Substitutions in a nanobody against a Nocardioidaceae ABM domain-containing protein

The target is an ABM domain-containing protein from Nocardioidaceae: MRVSGDPRAVEAFDAATLQGVADRGKAAGAIRHRFFTNGGEVLVIDEWPDRESFQAFFESETDIANVMAAAGATSPPTIEFWDRMDVSESINWD

The starting nanobody, numbered sequentially along its chain: QVQLQESGGGLVQAGGSLRLSCAASGSISSIKVTGWYRQAPGKLRELVAAISNNGTTFYADSVKGRFTISRDNAKNTVYLQMNSLKAEDTAVYYCNAITWRGIEFEEYWGQGTQVTVSS

Here is the predicted structure of the unmutated complex.
């Protein structure tokens, strides 16, 4: 998910609230969750077992709007779905 | 569908105050984030302030401490209280709203209201 917004505002957002969202995502089936930036956008990269699990979680989660507002994210985010490739090489991604 | 109507713009002297209103109608329960933008002549449109449906706020650095965004849920209206106005605050002010269900997003815009700050 890509969002036009201030990455510093996301980093400064209430950590307990962000952790609560992450924990509920994990309970809903999220496998990986990480934030990235290019300076003017926030990129969230997740791994989910399927699109339907992510969509149900995103619809139910009330704190996502709070994070978006705090970041000045007042444009629709972009969401892309990609299939995980089975490539026989790895580096630790925790 | 959501419809947004701005009001409260006008002419004011530097150091004065105005309150802008963004009244929402239609399918308003789906609104998640409301923003105020402004566009001065010859400049790009810029985000000024935003508020979530739960009251979380954002302010641009240029307006922090002078502008306050707020919601009145009973009236389905978002306000921008503008204090200590400066000539550089002169612009057309637009409100927008983001709605979503699942991962289907919509964006709605008002028509804009002119704010003019004279020295």

All structures and binding outcomes here are computed predictions, and none comes from an assay.

Let's talk about K32->R in the nanobody's CDR1, where the lysine only grazes target A65. The substitution leaves predicted binding about the same. Arginine forms a salt bridge with target E59, but a charge pair near the surface may earn little more than it costs to shed water. The starting design remains the running best.

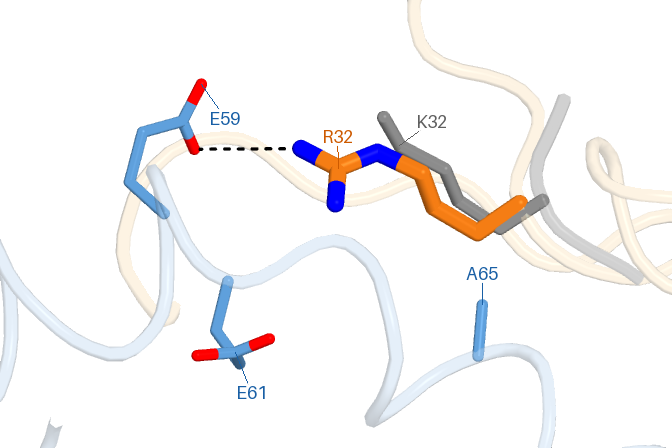
K32->R near target E59, E61 and A65, with the old side chain in gray, the new one in orange and target residues in blue. In every panel, a dashed line is a polar contact in that particular model; the description keeps to bonds found in a majority of the models.

The next variant combines V33->I, T56->V and I103->L. In CDR1, V33 rests against target A65 and A69. In CDR2, T56 hydrogen-bonds to target N66 and touches A69 and A70, while I103 in CDR3 lies among target F54, Q55, F58, I79 and F81. The predictions mark this as probably a better binder, and all three substitutions are kept. I33 now meets target M68 and A69, V56 gives up the hydrogen bond but stays against N66 and A70, and L103 retains its neighbors except I79. A better nonpolar fit may be responsible, though no single substitution can be credited.

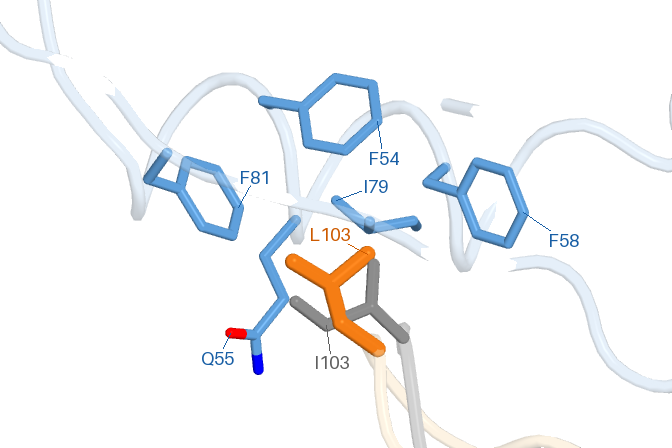
I103->L among target F54, Q55, F58, I79 and F81.

Under evaluation next is N54->H in CDR2, where the asparagine hydrogen-bonds to target N66 and the backbone of T62. The variant is predicted to bind about as tightly as the running best and is not adopted. Histidine leans on target N66 without either bond, suggesting that those bonds contribute little.

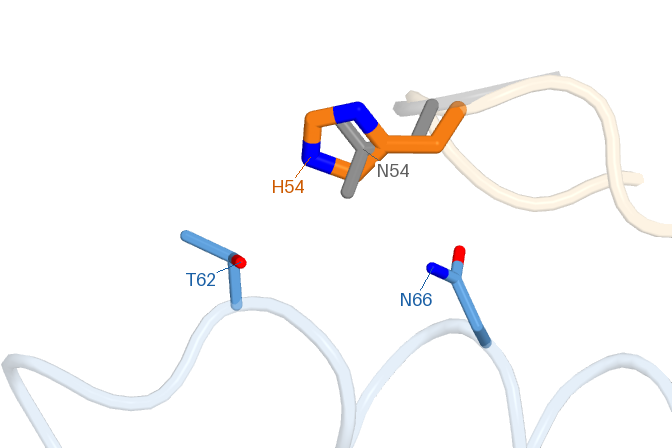
N54->H beside target T62 and N66.

Binding is now examined for I98->L in CDR3, where isoleucine sits against the target loop at T74 and S75. The computed result is a gain, and this becomes the running best. Leucine keeps those contacts and also reaches target P76. It is the same size as isoleucine but branches farther from the backbone, which probably suits the shape of this loop.

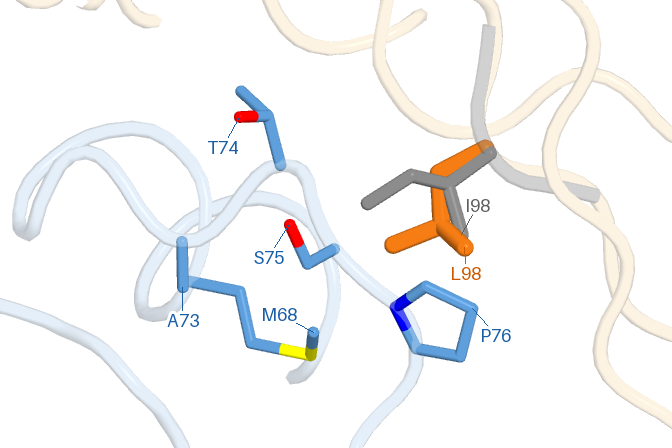
I98->L with target M68, A73, T74, S75 and P76.

K32->R, I51->V and F58->G are checked together. K32 and I51 only brush target A65 and A69, respectively, while the nanobody's F58 in CDR2 covers target A70, A71 and G72. In silico this looks like an upgrade, and all three are carried forward. R32 engages the side chain and backbone of target E59, V51 stays peripheral, and G58 makes a backbone-to-backbone hydrogen bond with target A69. Nanobody A50 also settles against that alanine. Since K32->R alone was neutral, removing the ring to let CDR2 approach the helix is a plausible, though untested, explanation.

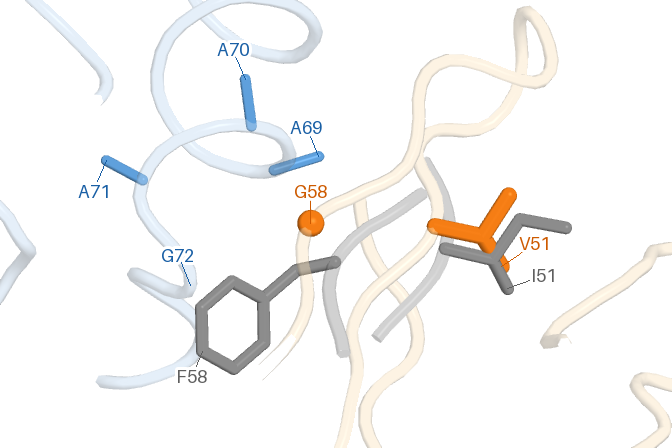
F58->G and I51->V near target A69, A70, A71 and G72.

The following variant carries S52->K, T57->K and L98->V. S52 hydrogen-bonds to target N66, T57 skims A69 and A70, and L98 lies along T74 to P76. The modelled interaction is greatly weakened, and the variant is dropped. No reliable bound arrangement emerges, so there are no contacts to interpret. Lysine may be too long for the serine's place, and valine too short for the leucine's.

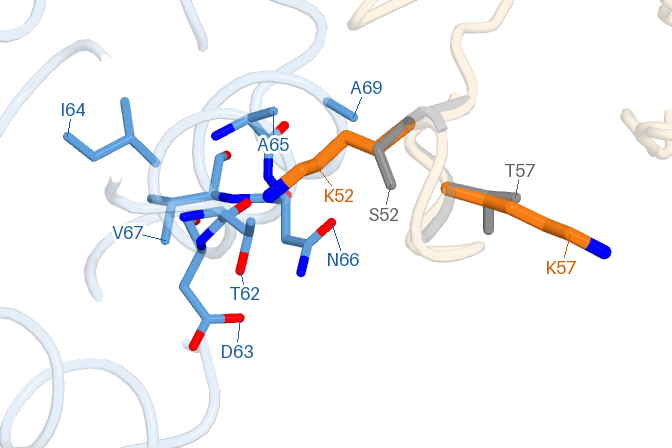
S52->K and T57->K, laid onto the earlier design's pose, near target T62 through V67 and A69.

Consider R32->E, V51->I and N96->G. R32 pairs with target E59, V51 is at the edge of A69, and N96 in CDR3 hydrogen-bonds to both the backbone and side chain of target T74. Together they hurt predicted binding badly and are discarded. G96 has no lasting target contact, E32 loses the salt bridge, and I51 remains marginal. Losing the bonds to target T74 is a likely cost, perhaps compounded by placing a negative charge near E59.

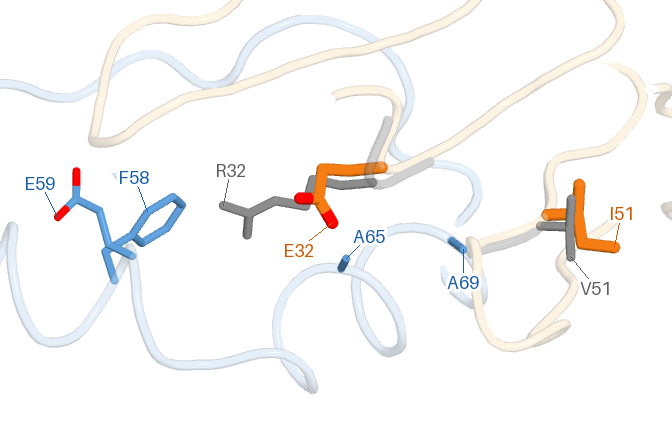
R32->E and V51->I near target F58, E59, A65 and A69.

Next come R32->K, N53->D and N54->G. R32 holds target E59, N53 hardly reaches A65, and N54 hydrogen-bonds to N66. The computed verdict is a probably neutral change, so the running best stands. All three new residues make only glancing contact. The salt bridge and hydrogen bond vanish at little apparent cost, in agreement with the earlier single substitutions at positions 32 and 54.

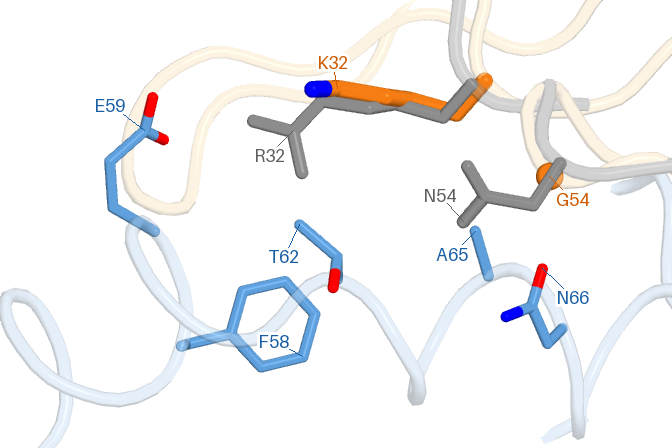
R32->K and N54->G near target F58, E59, T62, A65 and N66.

N96->Y, W100->Y and F105->K are evaluated as a CDR3 set. N96 bonds to target T74, W100 rests on target F58, A65 and M68, and F105 fits against target F58, P76, P77 and I79. The variant is expected to bind far more loosely than the running best and is set aside. The modelling finds no dependable complex. Lysine in a nonpolar site and a ring in place of the compact asparagine are both plausible causes.

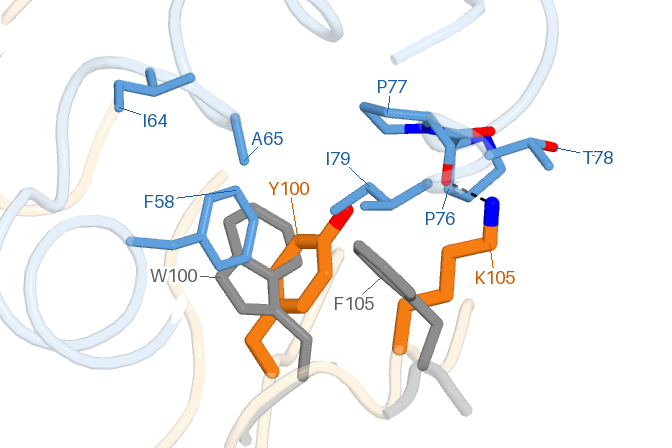
W100->Y and F105->K with target F58, I64, A65 and P76 through I79.

N96->W is examined alone, replacing the asparagine that bonds to target T74. The result is a large predicted loss, and N96 stays. Tryptophan merely grazes target A73. Nanobody I33 loses touch with T74, and framework Y37 shifts its hydrogen bond from that threonine's side chain to its backbone. The bulky ring seems both to forfeit the asparagine's bonds and to disturb its neighbors.

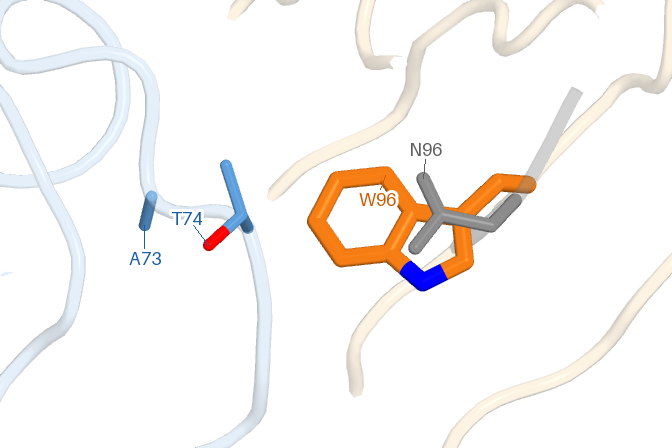
N96->W beside target A73 and T74.

Another check combines N96->R, L103->E and E107->S. N96 bonds to target T74, L103 nestles among target F54, Q55, F58 and F81, and E107 in CDR3 bonds to target S75 and touches P76. This looks like a steep downgrade in silico and is not kept. R96 lies against target T74 and S75 without hydrogen bonds, E103 retains only F81, and S107 only P76. The lost bonds and a carboxylate facing aromatic rings could each contribute.

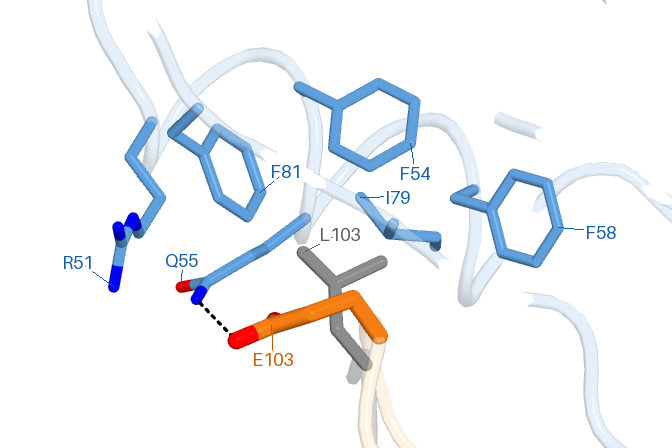
L103->E with target R51, F54, Q55, F58, I79 and F81.

In the variant with N54->K, G102->L and L103->N, the replaced residues are an asparagine bonded to target N66, a CDR3 glycine whose backbone bonds to target E59, and the leucine in the aromatic patch. The predicted interaction is weakened, leaving the running best in place. K54 rests against target N66, and L102 preserves the backbone bond. N103 touches target F54, Q55 and I79 but loses F58 and F81. Position 54 has tolerated other changes, so the polar residue at 103 is the likelier culprit.

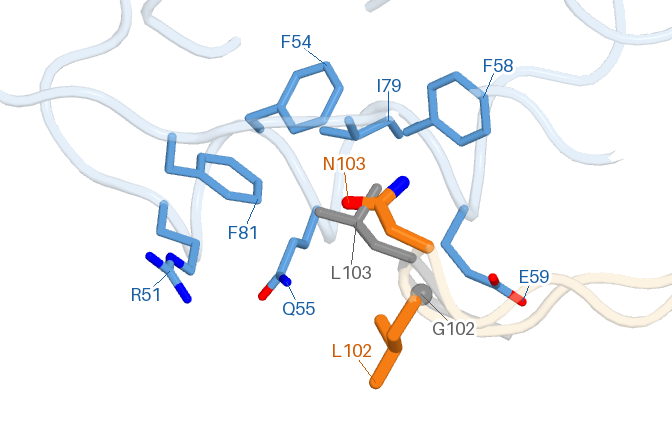
L103->N and G102->L near target R51, F54, Q55, F58, E59, I79 and F81.

Let's turn to G58->Q, N96->Q and R101->Y. G58 bonds to the backbone of target A69, N96 bonds to T74, and R101 in CDR3 scarcely meets E59. The combination hurts predicted binding and is rejected. Q58 bonds to the backbone of target A70 instead, Q96 keeps only the backbone bond to T74, and Y101 stays peripheral. A salt bridge from nanobody D61 to target R8 also disappears. The longer side chains at 58 and 96 may hold the surfaces slightly apart.

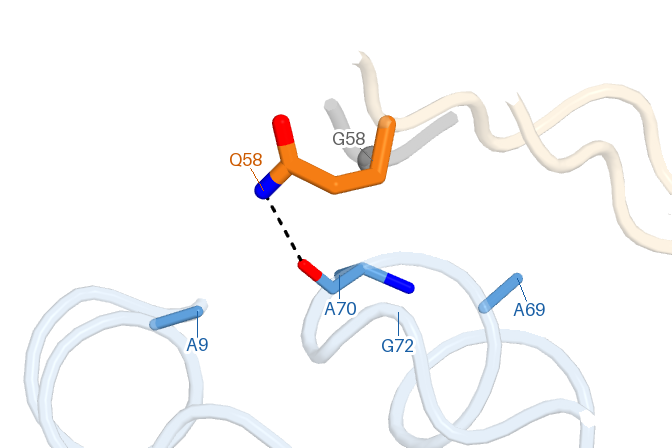
G58->Q with target A9, A69, A70 and G72.

G35->I, L103->F and E107->I form another variant. G35 in CDR1 lies just within reach of target T74, L103 occupies the aromatic patch, and E107 contacts target S75 and P76. The prediction is probably a much worse binder, and none of these is retained. Without a trustworthy bound structure the cause is uncertain, though added bulk at 35 or 103 could crowd the interface.

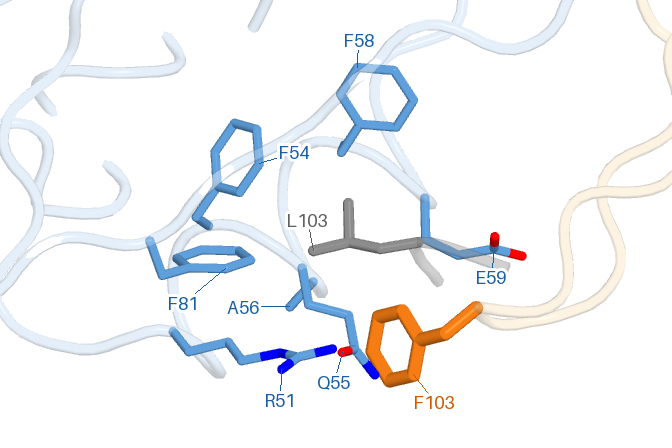
L103->F, laid onto the earlier design's pose, near target R51, F54, Q55, F58, E59 and F81.

Now R32->K, V51->I and F105->W are evaluated. R32 pairs with target E59, V51 brushes A69, and F105 sits against target F58, P76, P77 and I79. The variant is modelled as a looser binder and is passed over. K32 loses the salt bridge, I51 still makes little contact, and W105 keeps the phenylalanine's partners while adding target M68. The contacts do not readily explain this, since R32->K was tolerated earlier. The larger residue at 105 or 51 may fit less comfortably.

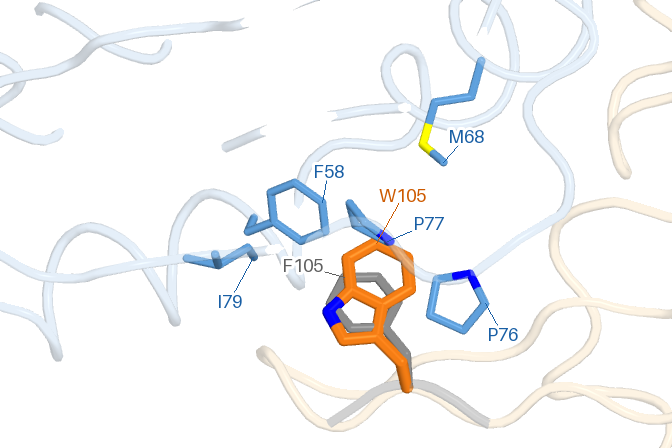
F105->W with target F58, M68, P76, P77 and I79.

Binding is examined for I33->S, V56->S and N96->Q. I33 spans target A65, M68, A69 and T74, V56 leans on N66, and N96 bonds to T74. The computed result is a heavy loss, so the running best is unchanged. No convincing binding geometry is found. The serines remove nonpolar surface opposite the target helix, which may add to any cost of glutamine at 96.

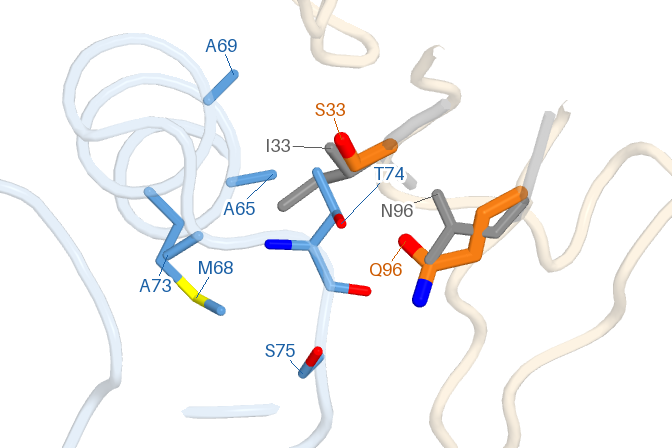
I33->S and N96->Q, laid onto the earlier design's pose, near target A65, M68, A69, A73, T74 and S75.

The best design overall carries K32->R, V33->I, I51->V, T56->V, F58->G, I98->L and I103->L. It has a confidently modelled interface and is predicted to bind far better than the start.

Its sequence: QVQLQESGGGLVQAGGSLRLSCAASGSISSIRITGWYRQAPGKLRELVAAVSNNGVTGYADSVKGRFTISRDNAKNTVYLQMNSLKAEDTAVYYCNALTWRGLEFEEYWGQGTQVTVSS

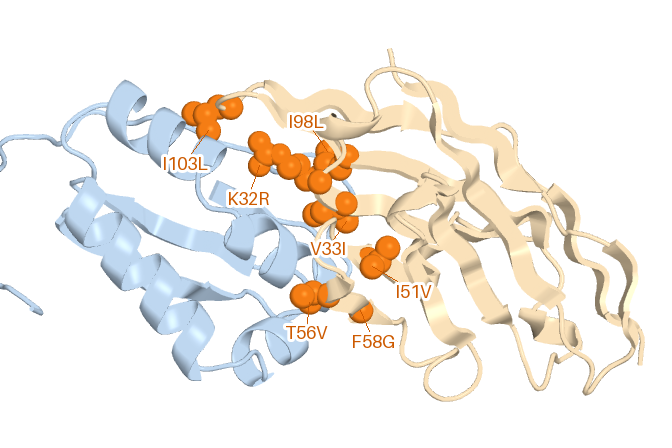
The whole final complex, with the target in pale blue, the nanobody in pale orange and side chains that differ from the start as orange spheres.

Against this target, the predictions favor well-fitted nonpolar side chains. Nanobody W100, L103 and F105 surround target F58 and cover the neighboring hydrophobic surface, I33 meets the helix at A65, M68 and A69, and L98 follows the loop from T74 to P76. They also favor asparagine at nanobody position 96, which joins Y37 in hydrogen-bonding to target T74. Every variant that replaces it fares worse, although only tryptophan is tested alone. In CDR2, the favored design has S52 bonded to target N66 and a glycine at 58 whose backbone meets target A69.

The polar contacts from nanobody positions 32 and 54 appear more dispensable. The predictions argue against bulk at 96 and, less directly because the substitutions come in groups, against polar or charged residues at 33, 103 and 105 and larger rings at 103 and 105. An added contact does not by itself improve predicted binding.